# Shaping a nanobody against an Amphi-Trp domain

The binder covers one face of a helix, the loop after it and the neighbouring strands of an Amphi-Trp domain-containing protein from Actinomycetota. All structures and shifts in binding described here are computed, not measured.

Target: MSEKLFEHESEESMSREQAAARLRDLADALERQNKVRVQSSETDVVVDVPDHVGYEYEIEVKQGGKSEIEVKIFWK

Starting nanobody: QVQLQESGGGLEQPGGSLRLSCATSGVELDLLLVGWYRQAPGKQRELVATFTNLDTTKYADFVEGRFTISRDNAKNTVYLQMNGLRPEDTAVYYCHAAEYLLSPGTFTHYWGQGTQVTVSS

Structure prediction before any mutation:
Amino acid sequence: MSEKLFEHESEESMSREQAAARLRDLADALERQNKVRVQSSETDVVVDVPDHVGYEYEIEVKQGGKSEIEVKIFWK
Amino acid sequence: QVQLQESGGGLEQPGGSLRLSCATSGVELDLLLVGWYRQAPGKQRELVATFTNLDTTKYADFVEGRFTISRDNAKNTVYLQMNGLRPEDTAVYYCHAAEYLLSPGTFTHYWGQGTQVTVSS
Repeated sequence: MSEKLFEHESEESMSREQAAARLRDLADALERQNKVRVQSSETDVVVDVPDHVGYEYEIEVKQGGKSEIEVKIFWK
Repeated sequence: QVQLQESGGGLEQPGGSLRLSCATSGVELDLLLVGWYRQAPGKQRELVATFTNLDTTKYADFVEGRFTISRDNAKNTVYLQMNGLRPEDTAVYYCHAAEYLLSPGTFTHYWGQGTQVTVSS
């Protein structure tokens, strides 16, 4: 069993265009640097992102429920 | 909190040189993309030179190879070496930094107060 060293979650409601802007900024950050900083009221962590990552996506459409697009970037 | 302090401006003659410094604090320089902008009286602020990632730089066309941006991570300082100064380089020069924070997932932008560069005509 792997051990979880750190976890941070956040959720916001926004327009589709605002979400696109957030994704654009994340993409820019990943392209420009090999670190990601997470700062919240309880956390200030810098996470190194290696040169080679896994990329996974999933789309789920529900009638009468939550539909979502999920993108994962992962590494060991 | 990220803070930026410019220094090194002054009065020079055409053809002269100046080195501007931008001291950064509050965050490691590795987590910032730092650049220089300038604003002459009556004009909009314009890019001079910037890092676009840790090792890549971009210069405005008017620089024409005369200026060089560099950094010293140990000193948390970014420099602008300005050679071949011309009267049209007269402006206030501002340090700018961009910091990405995953929460909320956007870049935050920081500006220094500026340092005056004056090149006599």

Numbering is sequential along each chain, not by an antibody scheme. Each candidate mutates the template, the best binder so far, and is compared with it. Target residues are identified as such; all others are the binder's.

## The helix and its adjoining loop

Leu33 in CDR1 rests on target Arg32. Phe107 in CDR3 covers target Asp25, Asp28 and Ala29, with a backbone hydrogen bond to the first. Could Leu33Phe with Phe107Leu cost the binder some predicted grip?

Prediction: Yes, the grip loosens. No reliable pose emerges. A ring may crowd position 33, or leucine may cover too little helix.

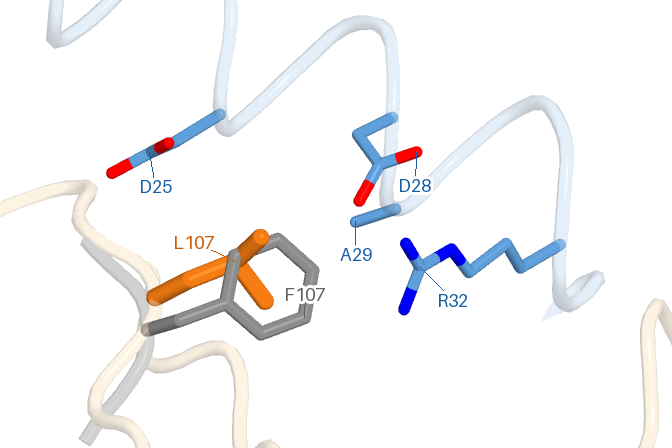
Phe107Leu near target Asp25, Asp28, Ala29 and Arg32, with the old side chain gray, the new one orange and the target's residues blue. Only one of the repeated predictions is pictured each time, with dashes for its possible hydrogen bonds; the text follows the consensus of the predictions, so the two can differ.

Leu31 in CDR1 lies against target Lys35 and Val46, while Leu54 in CDR2 grazes target Arg32 and Asn34. What is the impact of Leu31Tyr with Leu54Met on modelled binding strength?

Prediction: Strength decreases. The pose is uncertain; tyrosine may fit the strands poorly, but neither mutation is isolated.

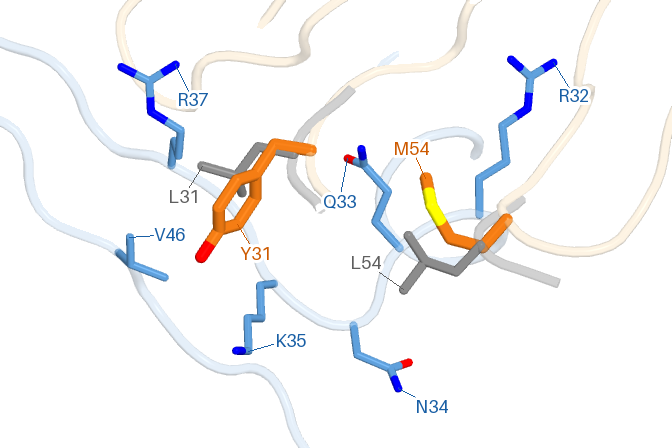
Leu31Tyr and Leu54Met near target Arg32, Asn34, Lys35 and Val46.

Leu54Arg alone puts a positive charge at that lightly touching position. Does it sacrifice predicted strength?

Prediction: No, strength improves. Arg54 forms a salt bridge with target Asp51, a likely source of the gain. Thr50 and Phe51 add hydrogen bonds to target Arg32, although Asn53 stops packing there. Arg54 enters the template.

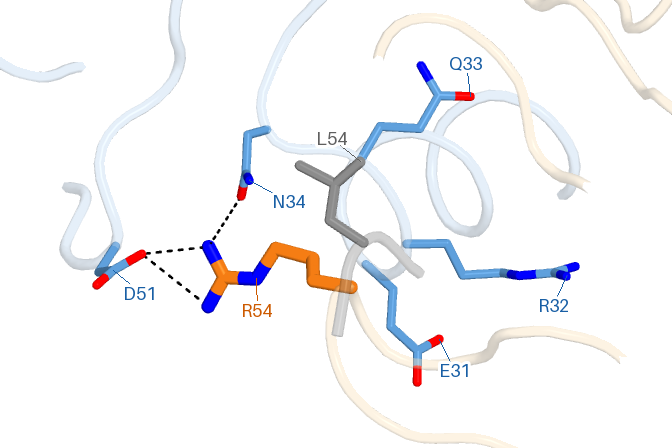
Leu54Arg near target Arg32, Asn34 and Asp51, with the old binder laid onto the new pose.

In CDR2, Thr52 brushes target Arg32 and Lys58 has no lasting partner. Does Thr52Ser with Lys58Glu favour or disfavour modelled binding?

Prediction: The pair favours it, and both are kept. Ser52 packs against target Arg32, while Glu58 also lacks steady contact. Phe51 loses its hydrogen bond, but Asn53 gains backbone bonds to target Arg32 and Asn34. Shedding a methyl group may let the loop settle closer, though the charge reversal could also contribute.

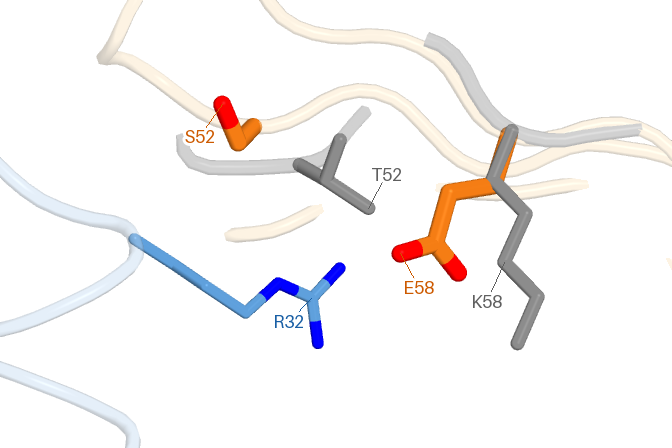
Thr52Ser and Lys58Glu with target Arg32, the old binder laid onto the new pose.

## The helix face and the strand edge

Gly105 in CDR3 skims target Arg22 and Asp25. Could Gly105Gln weaken the predicted grip?

Prediction: Yes, the grip loosens sharply. Gln105 only brushes those residues and target Ser10, and Thr106 stops packing against target Arg22. The loop may need a backbone shape that glycine adopts more easily.

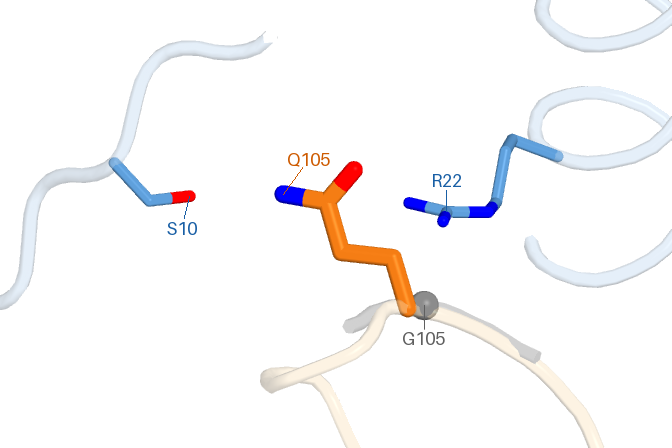
Gly105Gln near target Ser10 and Arg22.

Leu31 still sits on target Lys35 and Val46. How does Leu31Phe affect computed strength?

Prediction: Strength falls steeply. Phe31 keeps those partners, reaches target Arg37 and makes a backbone hydrogen bond to target Gln33. However, Asn53 loses both backbone bonds. A ring here may push CDR2 out of place, which would fit the tyrosine result too.

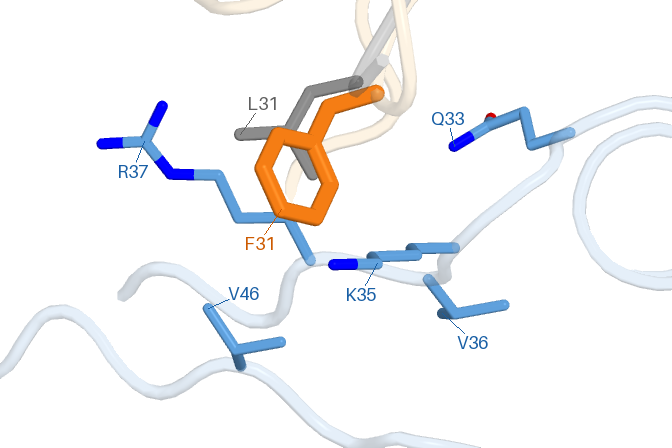
Leu31Phe near target Gln33, Lys35, Arg37 and Val46.

Tyr100 in CDR3 lies across target Asp25, Leu26 and Ala29. Does Tyr100Asn sacrifice modelled strength?

Prediction: Yes, a great deal. No dependable pose is found. A short polar amide probably cannot replace the ring on this partly hydrophobic patch.

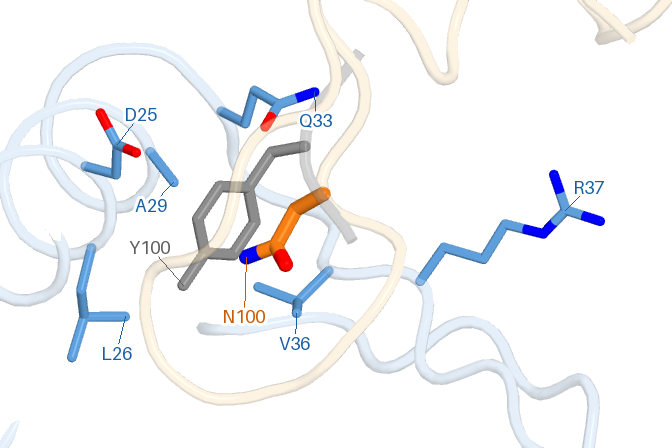
Tyr100Asn near target Asp25, Leu26 and Ala29.

Tyr100Trp offers the same three helix residues a larger ring. Does it favour or disfavour predicted binding?

Prediction: It strongly disfavours it. Trp100 keeps all three and adds target Val36, so the contacts do not explain the loss. The site may suit tyrosine's particular shape or hydroxyl.

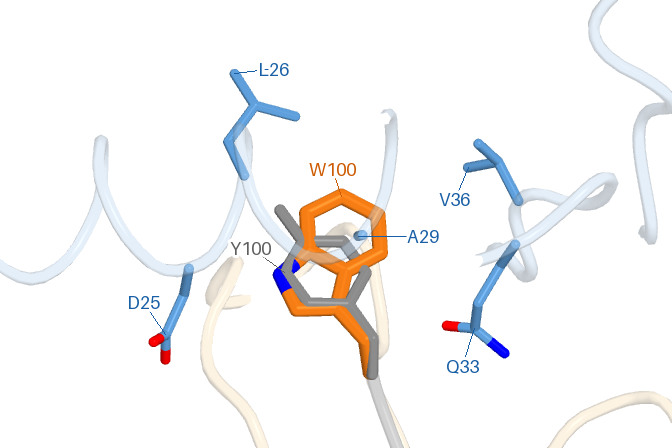
Tyr100Trp near target Asp25, Leu26, Ala29 and Val36.

Close to Tyr100 and its helix patch, Leu102 packs against target Val36 and Val38 and pairs its backbone with target Arg37. Could Tyr100Ile with Leu102Tyr cost some modelled grip?

Prediction: Yes, the grip loosens greatly. The model cannot place the binder with confidence. Losing Tyr100 may be enough, so the effect of Tyr102 remains unknown.

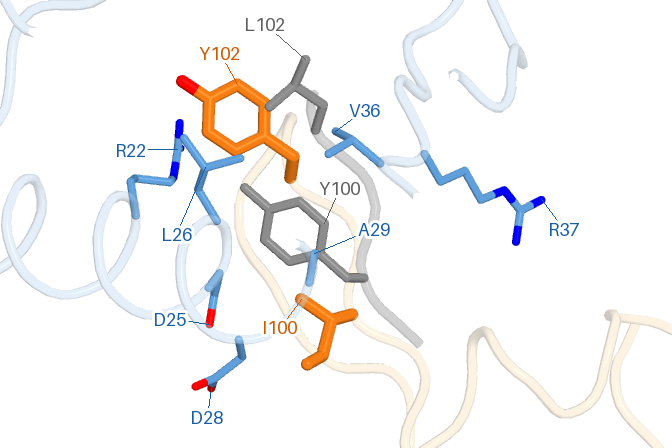
Tyr100Ile and Leu102Tyr near target Asp25, Leu26, Ala29, Val36 and Arg37.

In CDR1, Val27 grazes target Arg37, and Leu33 now contacts target Arg32 and Gln33. What do Val27Asp and Leu33Trp together do to predicted strength?

Prediction: Strength decreases sharply. Asp27 forms a salt bridge with target Arg37, while Trp33 keeps only target Arg32. The indole may be too bulky, or the new charge costly to strip of water.

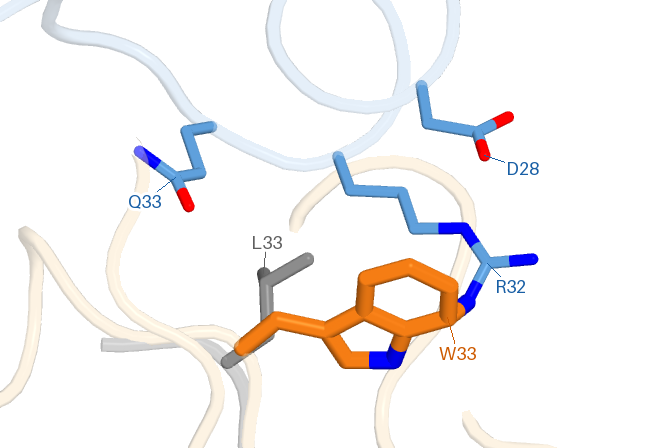
Leu33Trp near target Asp28, Arg32 and Gln33.

## Backbone contacts on either side of the site

Asn53 makes backbone hydrogen bonds to target Arg32 and Asn34. Does Asn53Phe sacrifice computed strength?

Prediction: Yes, strength is sacrificed. Phe53 keeps the first bond but merely packs against target Asn34, and Arg54 stops packing against target Arg32 and Gln33. This polar corner seems better served by a small amide.

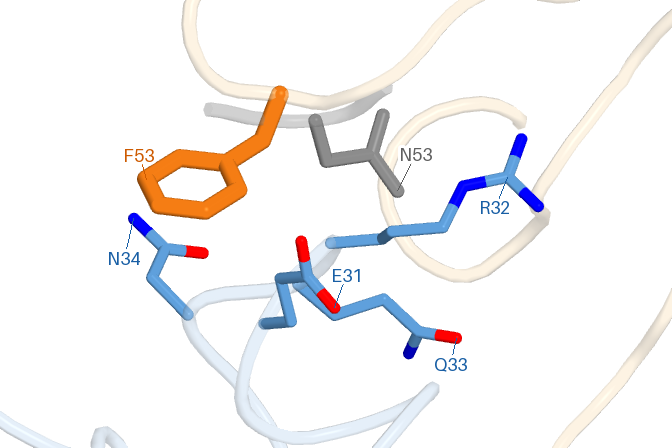
Asn53Phe near target Arg32, Gln33 and Asn34.

Phe107 still covers target Asp25, Asp28 and Ala29. Does Phe107Tyr favour or disfavour modelled binding?

Prediction: Neither, it seems, so Phe107 stays. Tyr107 keeps the old contacts and adds hydrogen bonds to target Asp28 and the backbone of target Ala29. These may only repay the hydroxyl's lost bonds to water.

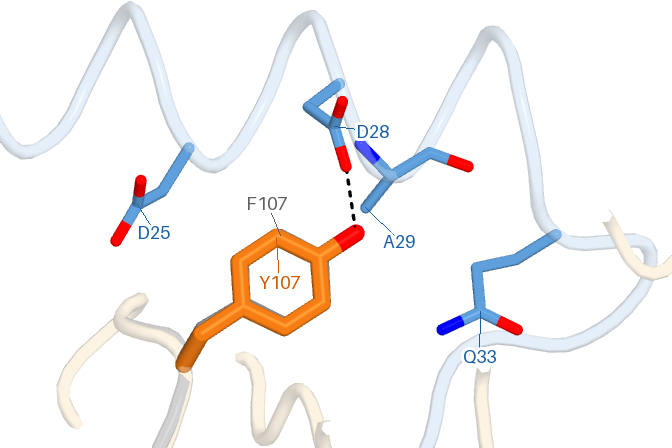
Phe107Tyr near target Asp25, Asp28 and Ala29.

Pro104 in CDR3 has a backbone hydrogen bond to target Arg22. Could Pro104Arg reduce the predicted grip?

Prediction: No, the grip tightens, and Arg104 joins the template. It only skims target Arg22, but Leu101 packs against target Gln39 and Ser103 hydrogen-bonds to that residue's backbone. Arg54 also gains a backbone bond to target Arg32. The benefit seems indirect, perhaps from CDR3 settling along the strand.

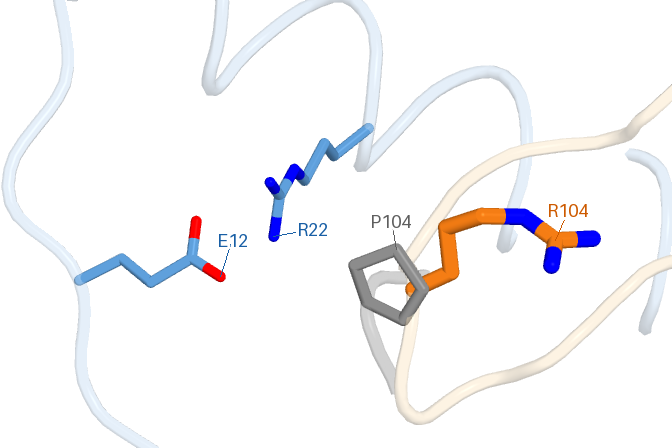
Pro104Arg near target Glu12 and Arg22.

## CDR1 and CDR3 at the rim

Val27 lightly touches target Arg37, and Phe107 lies on the helix. What is the impact of Val27Phe with Phe107Gly on computed strength?

Prediction: Strength drops heavily. No trustworthy pose results. Glycine presumably leaves the helix patch bare, though Phe27 may share the blame.

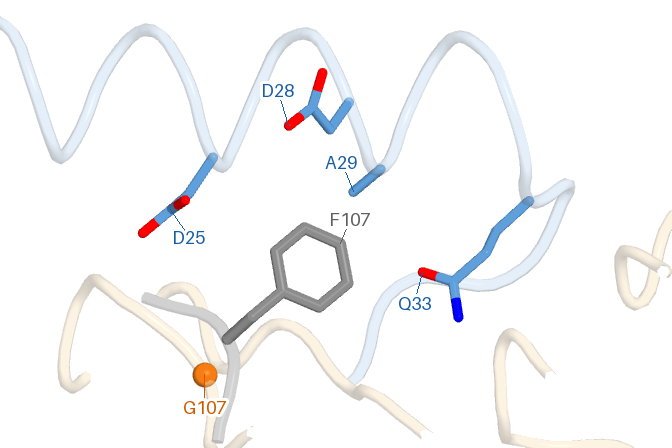
Phe107Gly near target Asp25, Asp28 and Ala29.

Arg104 has only glancing contact with target Arg22. Does Arg104Trp sacrifice predicted strength?

Prediction: Yes, severely. Trp104 restores the backbone bond to target Arg22, but Leu101 loses target Gln39. Removing proline is evidently not enough; a flexible polar chain may suit this spot better than a bulky ring.

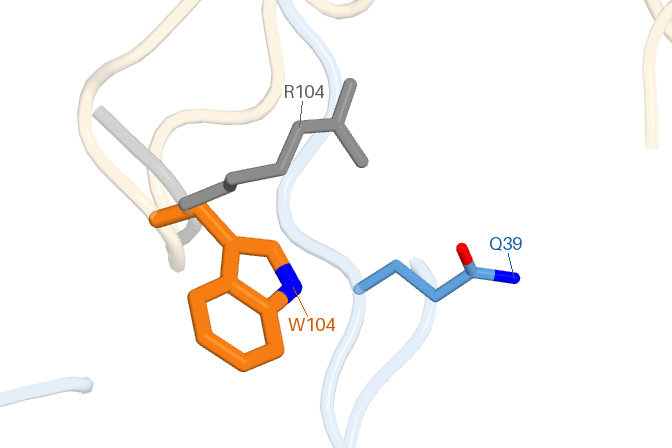
Arg104Trp with target Gln39.

Asp30 in CDR1 forms a salt bridge with target Lys35, and Thr106 in CDR3 now just brushes target Arg22 and Asp25. Does Asp30Trp with Thr106Asn favour or disfavour modelled binding?

Prediction: The pair disfavours it, and the template stands. Trp30 packs against target Lys35 and Val46, while Asn106 stays peripheral. The lost charge pair is the likelier cause, though it is not isolated.

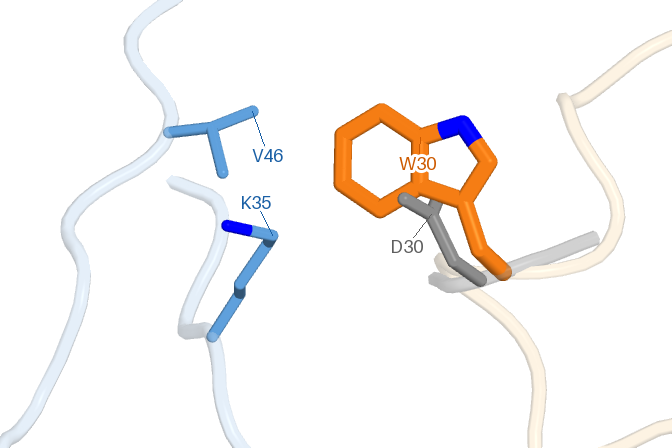
Asp30Trp near target Lys35 and Val46.

## What this target wants

The best design carries Thr52Ser, Leu54Arg, Lys58Glu and Pro104Arg. Its modelled interface is confident, and it is predicted to bind far better than the starting nanobody.

Final nanobody: QVQLQESGGGLEQPGGSLRLSCATSGVELDLLLVGWYRQAPGKQRELVATFSNRDTTEYADFVEGRFTISRDNAKNTVYLQMNGLRPEDTAVYYCHAAEYLLSRGTFTHYWGQGTQVTVSS

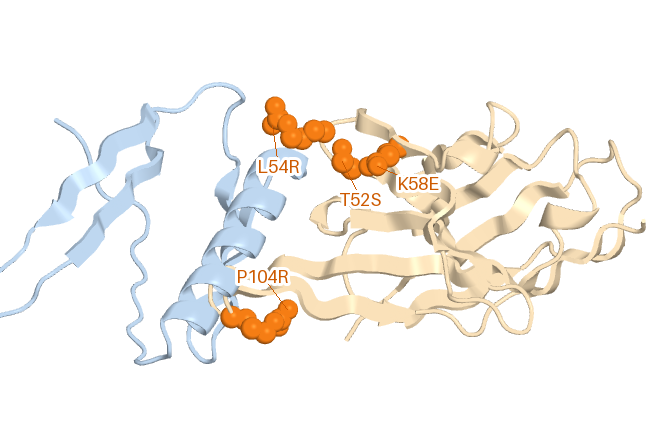
The final complex, with the target pale blue, the binder pale orange and side chains that differ from the start as orange spheres.

On the helix, the predictions favour tyrosine at binder position 100 and phenylalanine or tyrosine at 107. On the strands, the best design keeps leucines at 31, 101 and 102, backbone pairing with target Arg37, and Asp30 opposite target Lys35. Around target Arg32, the predictions favour Leu33, a small Ser52, a polar Asn53 and an Arg54 that reaches target Asp51. CDR3 fares best with Arg104 and Gly105.

They argue against replacing Tyr100, adding a side chain at 105, or placing aromatic rings at 31, 53 or 104. On evidence from paired mutations only, they also discourage rings at 30 and 33 and shrinking position 107. Extra contacts alone are a poor guide, especially when they come at the expense of a neighbouring loop's hydrogen bonds.